The target is a MerR family DNA-binding transcriptional regulator from Natronospirillum.

Target sequence: MPDTKQQTWTINELSREFDITPRSIRFYESEGLLAPAREGQKRIYARKDRVRLKLILRGKRLGFSLAETRELFELYDESNGNNDRQLSVMIRKVRERQAALQQQLVDLRIVQEELRNAEARCWNSMSADGQTRLRDELDNQGGPQ

Starting minibinder: NKLTKKERKKEAKKLKKEYKKKIKEAKKKGASKETIELLKSVALFILLMFFGEGGEDDAIVDIAEDLVDDVQ

The two are predicted to dock like this:
Amino acid sequence: MPDTKQQTWTINELSREFDITPRSIRFYESEGLLAPAREGQKRIYARKDRVRLKLILRGKRLGFSLAETRELFELYDESNGNNDRQLSVMIRKVRERQAALQQQLVDLRIVQEELRNAEARCWNSMSADGQTRLRDELDNQGGPQ
Amino acid sequence: NKLTKKERKKEAKKLKKEYKKKIKEAKKKGASKETIELLKSVALFILLMFFGEGGEDDAIVDIAEDLVDDVQ
């Protein structure tokens, strides 16, 4: 068959593809993020709607709120080729994410050092025979790290 | 200086190739599934917002989908 691409989707097709409920898809429409056409009572999603749904779901992984995602869609719809405002939104979000990641690294370093200290205390409290026995067990069991 | 439709497609394909390499390298380094999905999310946003006019360019959409939907 020649190159035939699907051009429209039902709500159930999108629900199955993205593993989300039809209720969630209807919620995104009510929030102004999707605008499917209607054929009678039936919602018909075009390729643009499917792409926007992908951006909504992927944006959540990046930490975008639905309001921020709507802002991006509105800025693009108004754009005449100048992307400075969309780029500014993205830069601010990336900076927020980077700062959160840096704090997580600091926190993990503190916990890792405390766990290292706790292990050392356990070893130092163990008898020499116990230490030898445990080391043999760890070496034979392919100890972690 | 505005890129033509052909130039945007060429740049998007180049970026897709770069992200495929980044994802492959991250997997080799033991990156979690969540980290891989984050990389895909960044790639999707860059491709669609910078080259695909927010999802209005079907050719760019195809390139982005090939990257994020077919790589599993």
């Amino acid at each position: 068959m020649p190159d035939t691409k699907q051009q429209t989707w039902t709500i159930n097709e999108l629900s199955r593809e993205f593993d989300i409920t039809p209720r969630s898809i209807r919620f995104y429409e009510s929030e102004g993020l999707l605008a499917p056409a209607r054929e009678g009572q039936k919602r018909i999603y075009a390729r643009k709607d499917r792409v926007r749904l992908k951006l909504i779901l992927r944006g959540k992984r990046l930490g975008f709120s639905l309001a921020e995602t709507r802002e991006l869609f509105e800025l693009y719809d108004e754009s005449n080729g100048n992307n400075d405002r969309q780029l500014s939104v993205m830069i601010r979000k990336v900076r927020e994410r980077q700062a959160a990641l840096q704090q997580q690294l600091v926190d993990l370093r503190i916990v890792q050092e405390e766990l290292r200290n706790a292990e050392a205390r356990c070893w130092n409290s163990m008898s020499a025979d116990g230490q030898t026995r445990l080391r043999d067990e760890l070496d034979n069991q392919g100890g972690p790290q | 200086n505005k890129l033509t439709k052909k130039e945007r497609k060429k740049e998007a394909k180049k970026l897709k190739k770069e992200y495929k390499k980044k994802i492959k390298e991250a997997k080799k380094k033991g990156a979690s599934k969540e980290t891989i999905e984050l990389l895909k999310s960044v790639a999707l946003f860059i491709l669609l917002m910078f080259f695909g006019e927010g999802g209005e360019d079907d050719a760019i959409v195809d390139i982005a989908e090939d990257l994020v939907d077919d790589v599993q």

Every structure and outcome here reflects how a prediction model sees the interface, and none is a laboratory measurement.

What happens when the binder changes from L to I at position 38 and E to Y at position 56? The variant scores above the starting design and becomes the reference, the best design so far. In a binder loop, E56 forms a salt bridge with target K48 but sits near the like-charged D77. Tyrosine removes that possible repulsion and rests against target K48, V51 and Y76. I38, in the binder's second helix, only grazes target L62 and R97, which leucine leaned on. The loop offers the likelier explanation, though the mutations are not tested separately.

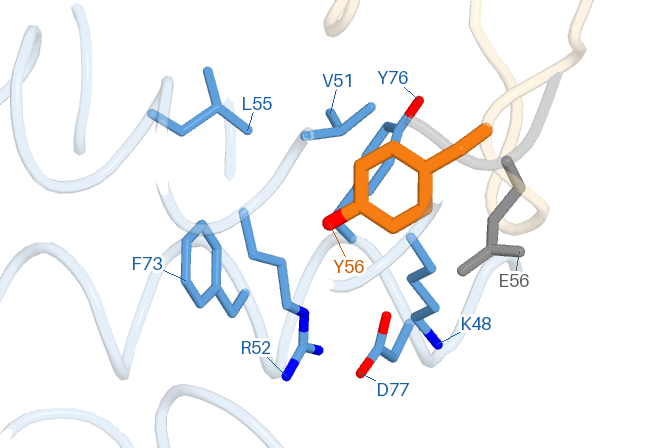
E to Y at position 56 near target K48, V51, Y76 and D77, with the old side chain gray, the new one orange and target residues blue. Each close-up shows one of several predicted models, with close polar atoms joined by dashes; some don't hold up in repeat predictions, and the text doesn't count them.

How about M to Y at position 49 with Y to V at position 56? Predicted affinity falls, so the reference stays. Y49, in the second helix, gains a hydrogen bond to the backbone of target L72 but gives up methionine's contacts with L87 and M90. The small V56 keeps target K48 and loses V51 and Y76, which may outweigh the new bond.

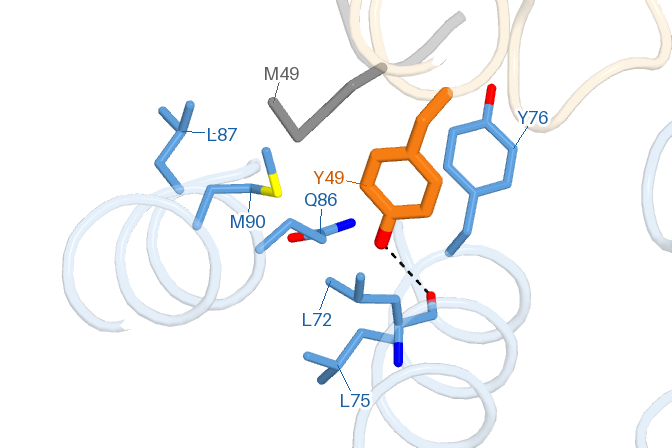
M to Y at position 49, among target L72, Y76, Q86, L87 and M90.

What do G to Q at position 54 and E to G at position 65 do? The calculation disfavors them. Loop residue 54 hardly meets the target in either form. In the third helix, however, glycine erases the salt bridges from E65 to target R47, R50 and K54. Removing an acid from so basic a patch is a plausible cost.

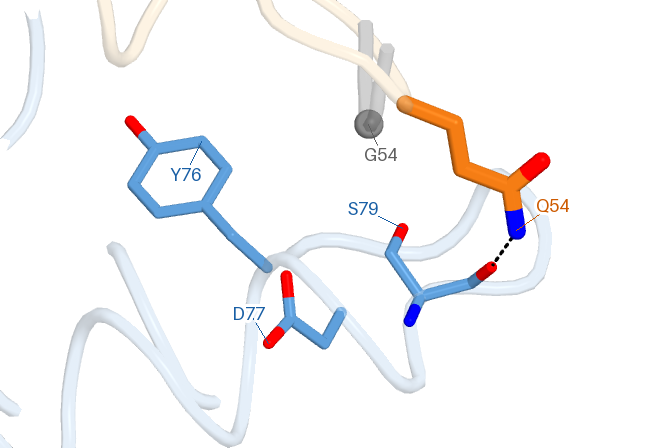
G to Q at position 54, beside target Y76, D77 and S79.

Next, what of F to L at position 45 and D to V at position 66? This variant scores below the reference. F45 extends from the second helix into a largely hydrophobic pocket. Leucine keeps target L55 and L62 and reaches M90, but loses R58, G59 and L72, suggesting that it fills the space less well. Neither residue at position 66 holds a steady contact.

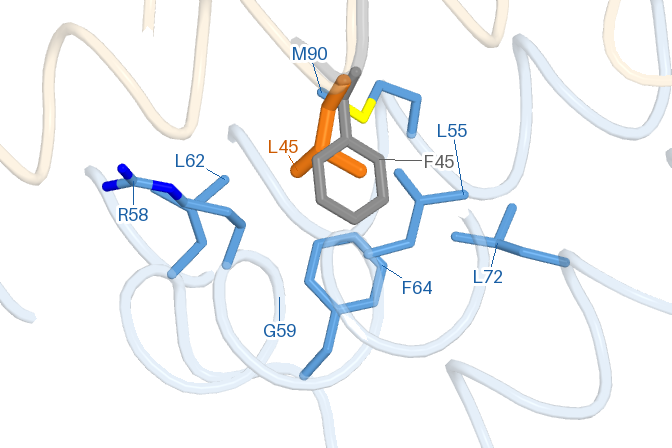
F to L at position 45, with target L55, G59, L62, L72 and M90.

How does the binder fare with V to L at position 42 and F to Y at position 45? Predicted affinity rises, and both mutations are carried forward. Y45 keeps a ring in the pocket, reaches target F64 and M90, and adds a hydrogen bond to the backbone of L55. A buried hydroxyl is costly without a partner, and this one appears to find one. L42 only brushes target L62, which valine sat against, so its contribution is unclear.

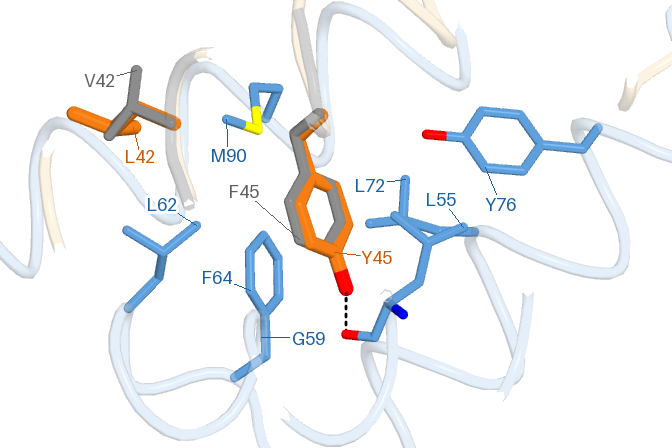
F to Y at position 45 and V to L at position 42, near target L55, L62, F64 and M90.

What follows from L to R at position 44 and Y to F at position 56? The variant scores far below the reference, and the model cannot place it on the target with confidence. Binder L44 had lain against target K54, L55 and R58, so arginine would bring a positive charge between two others. That could be the trouble, but there are no reliable new contacts to confirm it or to judge the lost hydroxyl at position 56.

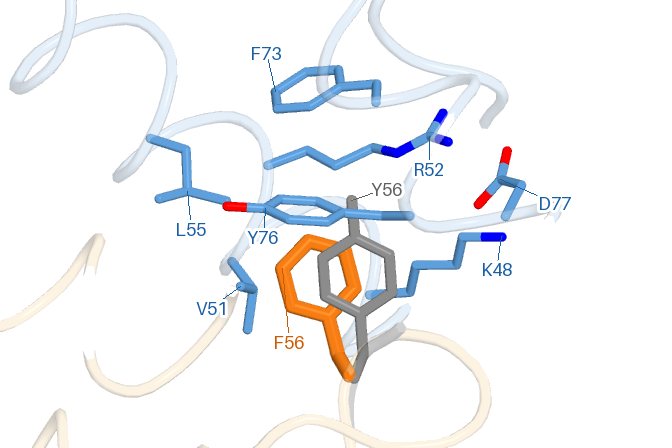
Y to F at position 56, laid onto the earlier pose near target K48, V51 and Y76.

And S to N at position 41 with Y to F at position 45? Predicted affinity falls sharply. Binder S41 hydrogen-bonds to target R58, whereas asparagine touches it without bonding, and F45 cannot bond to the L55 backbone. Further along the second helix, E34 and E37 lose their hold on target R61, so the disturbance seems to spread.

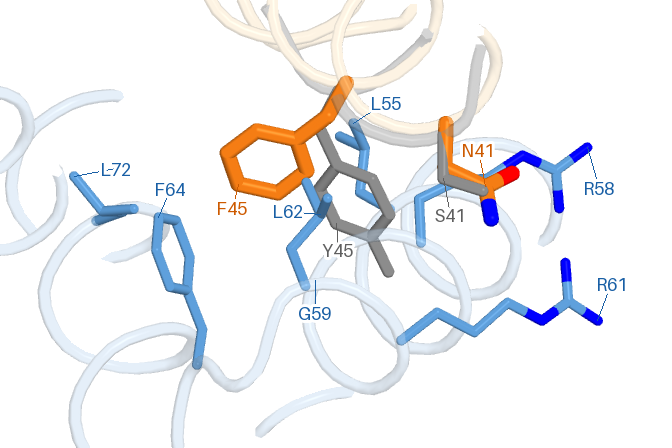
Y to F at position 45 and S to N at position 41, with the old binder laid onto the new pose near target L55, R58 and R61.

What is the effect of K to N at position 40 and L to F at position 42? The pair is disfavored by the calculation. Residue 40 scarcely reaches target R58 either way, while F42 settles against L62. Binder E34 loses its salt bridge to target R61, but E37 gains one, and such mixed changes do not clearly explain the result.

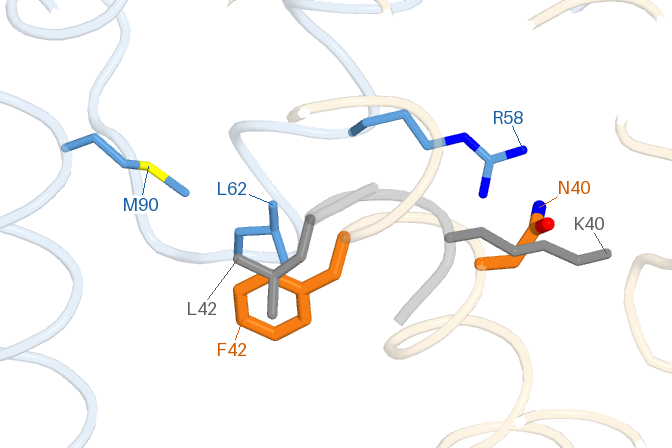
L to F at position 42 and K to N at position 40, near target R58, L62 and M90.

What if Y to F at position 45 comes with Y to E at position 56? Restoring these starting residues scores below the reference. F45 lacks the bond to the target L55 backbone. E56 regains its salt bridge with target K48, but loses V51 and again approaches the acidic D77. A salt bridge may be worth little when a like charge sits next door.

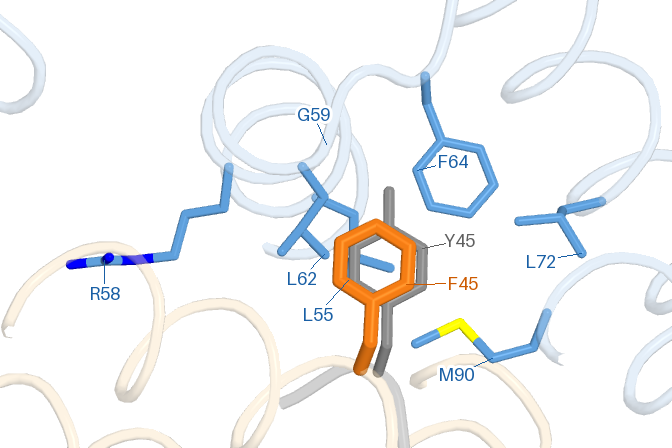
Y to F at position 45, among target L55, G59, L62 and M90.

How do S to K at position 41 and V to L at position 61 fare? Predicted affinity falls, and the binder shifts on the target. The long K41 leaves target R58 for E68 and the G63 backbone, while L61, in the third helix, moves from target R47 and V51 to L55 and R58. Binder E34 and E37 lose their salt bridges, and the new contacts apparently do not compensate.

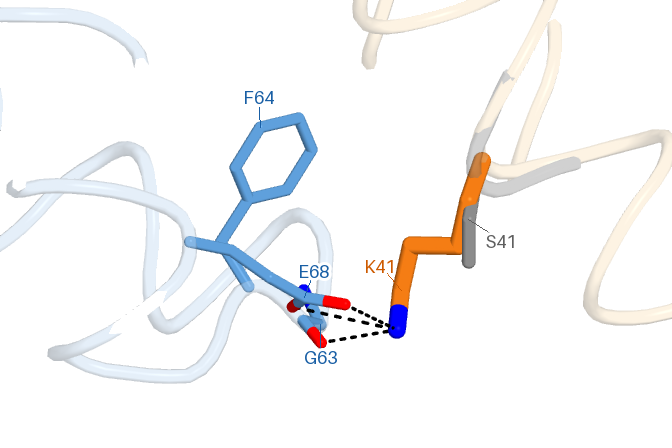
S to K at position 41, with the old binder laid onto the new pose near target G63, F64 and E68.

What about L to A at position 42 with Y to F at position 45? The calculation disfavors this variant. A42, like leucine, makes only glancing contact. F45 retains all of tyrosine's hydrophobic neighbors but not its hydrogen bond, again hinting that the hydroxyl matters. Salt bridges from binder E65 to target R47 and binder D69 to target K54 also disappear.

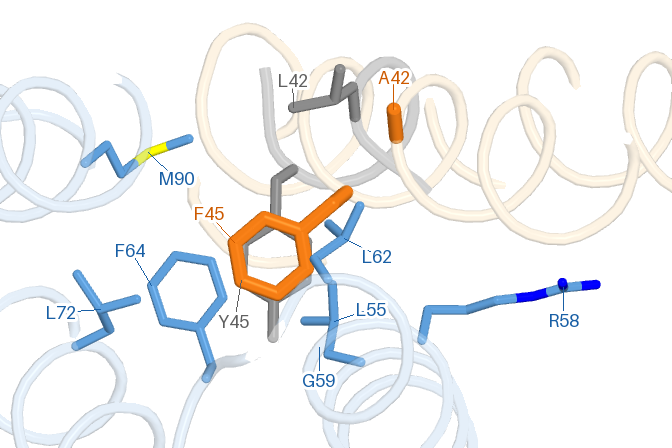
Y to F at position 45 and L to A at position 42, near target L55, L62 and M90.

What comes of M to F at position 49 and E to G at position 53? The variant scores above the reference and replaces it. F49 gives up target L87 and M90 but gains L55, L72 and F73, while staying against Y76 and Q86. G53 itself touches little, yet the backbone of binder L48, G52 and G54 now hydrogen-bonds to target Y76. The ring may suit these aromatic surroundings, and glycine may let the loop settle, so either could be responsible.

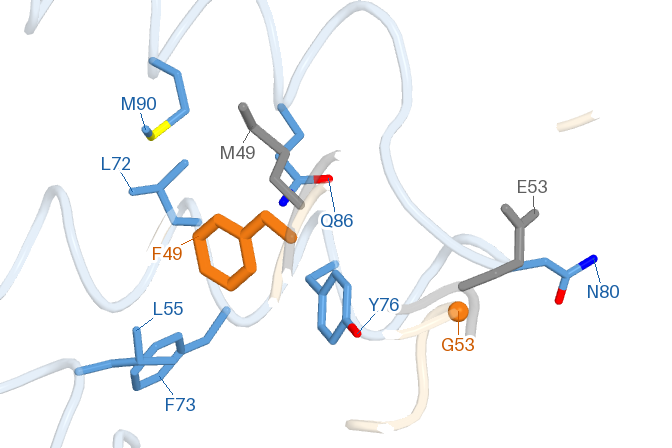
M to F at position 49 and E to G at position 53, near target L55, L72, F73, Y76 and N80.

What happens with F to L at position 49 and Y to L at position 56? Predicted affinity falls. L49 trades target L55, L72 and F73 for L87 and M90, much where methionine sat. L56 loses target R52 and L55, along with backbone bonds to R47 and Y76, and binder G52 and G54 release Y76 too. Hydrophobicity alone seems insufficient here.

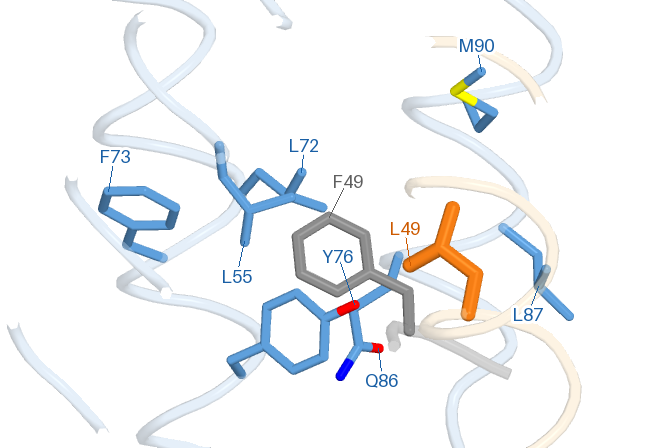
F to L at position 49, among target L55, L72, F73, L87 and M90.

How about L to I at position 39 and Q to E at position 72? The variant scores level with the reference, which is kept. Neither binder position has a lasting contact with the target before or after, consistent with the unchanged outcome.

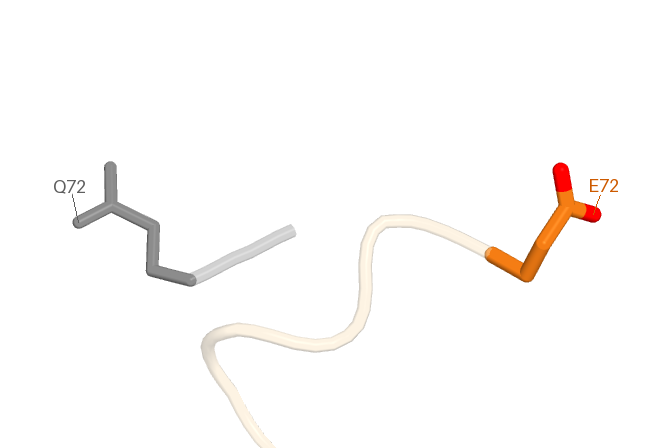
Q to E at position 72, with the old binder laid onto the new pose and no target residue close enough to draw.

What do S to A at position 41 and Y to F at position 45 bring? They are disfavored by the calculation. Each mutation removes a hydroxyl, and the hydrogen bonds to target R58 and the L55 backbone go with them. Hydrophobic contact largely survives and binder V68 and D69 pick up R58, but that seems not to make up the difference.

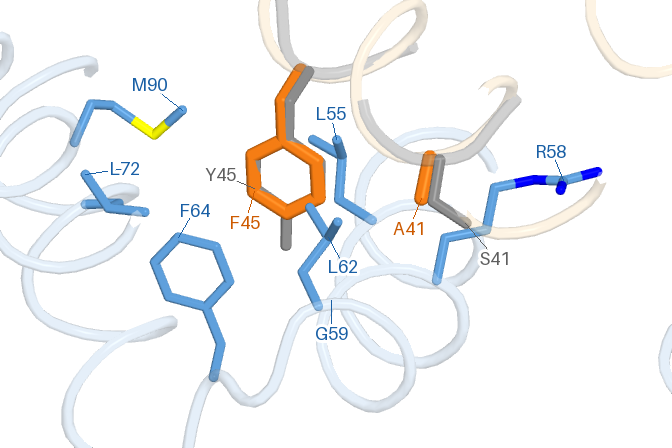
Y to F at position 45 and S to A at position 41, near target L55, R58 and L62.

And E to L at position 37 with D to Y at position 62? This variant scores below the reference. L37 still lies against target R61 but loses glutamate's salt bridge and backbone bond to R58, and binder S41 lets go of R58 as well. Y62, in the third helix, forfeits the salt bridge to target K5. Both mutations remove an acid facing a positive charge, a likely penalty.

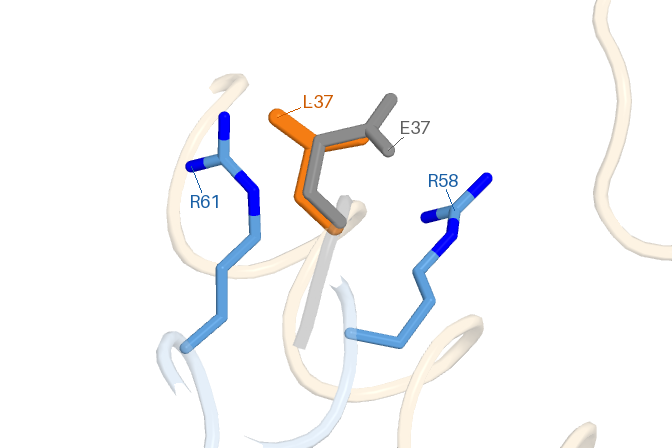
E to L at position 37, beside target R58 and R61.

What is the result of D to E at position 57 and D to H at position 69? Predicted affinity falls steeply. Loop residue 57 has no steady contact in either form. Near the binder's C-terminus, H69 loses aspartate's salt bridge to target K54, and elsewhere F49 slips off target L55 and Q86. These losses point the right way but do not fully explain so large a drop.

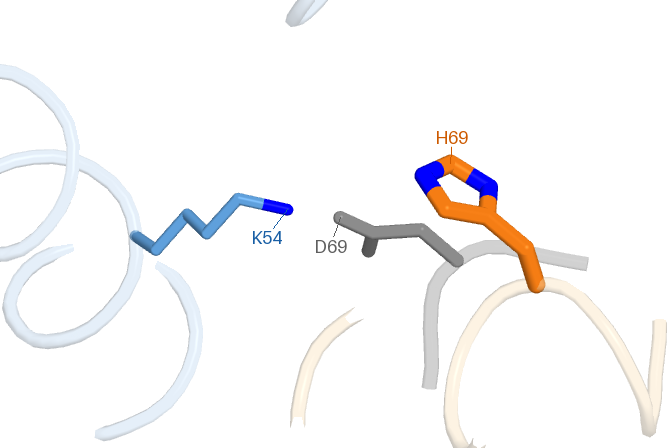
D to H at position 69, with target K54.

How does I to K at position 38 combine with V to Q at position 68? The variant scores far below the reference. Q68 gains a hydrogen bond to target R58, but binder D69 loses its salt bridge to K54. K38, like isoleucine, only skims target R61 and L62. Its positive charge may be unwelcome near arginine, though the contacts alone leave the size of the fall unexplained.

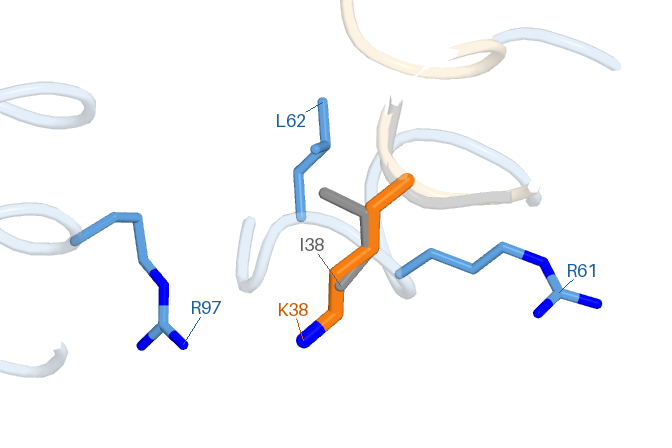
I to K at position 38, near target R61, L62 and R97.

What about E to L at position 37 with D to E at position 69? The calculation disfavors the pair, and the reference stands. L37 again gives up target R58, as does binder S41. E69 keeps the negative charge but not the salt bridge to target K54, suggesting that side-chain length matters too.

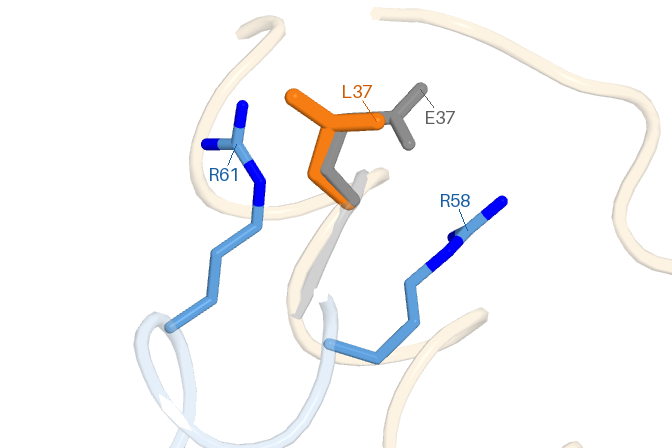
E to L at position 37, next to target R58 and R61.

The best design overall combines L to I at position 38, V to L at 42, F to Y at 45, M to F at 49, E to G at 53 and E to Y at 56. It scores far above the start, and its interface is predicted with confidence.

Final minibinder: NKLTKKERKKEAKKLKKEYKKKIKEAKKKGASKETIEILKSLALYILLFFFGGGGYDDAIVDIAEDLVDDVQ

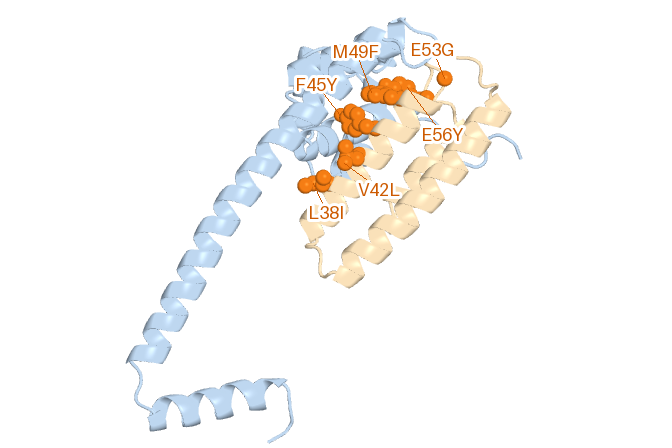
The final complex, with the target pale blue, the binder pale orange and side chains that differ from the start as orange spheres.

Because the mutations come in pairs, lessons about single positions remain inferences. The predictions favor an aromatic core: binder Y45 in the pocket of target L55, L62, F64 and M90, with its hydroxyl bonded to the backbone, F49 against target L72 and F73, and Y56 against target V51 and Y76. Binder L44 and L48 add hydrophobic cover for target L55, and a glycine-rich loop lies close to Y76.

Around that core, the predictions favor acids facing the target's positive charges: binder E34 at R61, E37 at R58, D58 at R47, D62 at K5, E65 at R50 and K54, and D69 at K54, with a small hydrogen-bonding serine at position 41. They argue against smaller aliphatic side chains at the aromatic positions, an acid near target D77, removing the acids at 37, 62, 65 or 69, and adding positive charge at 38, 41 or 44.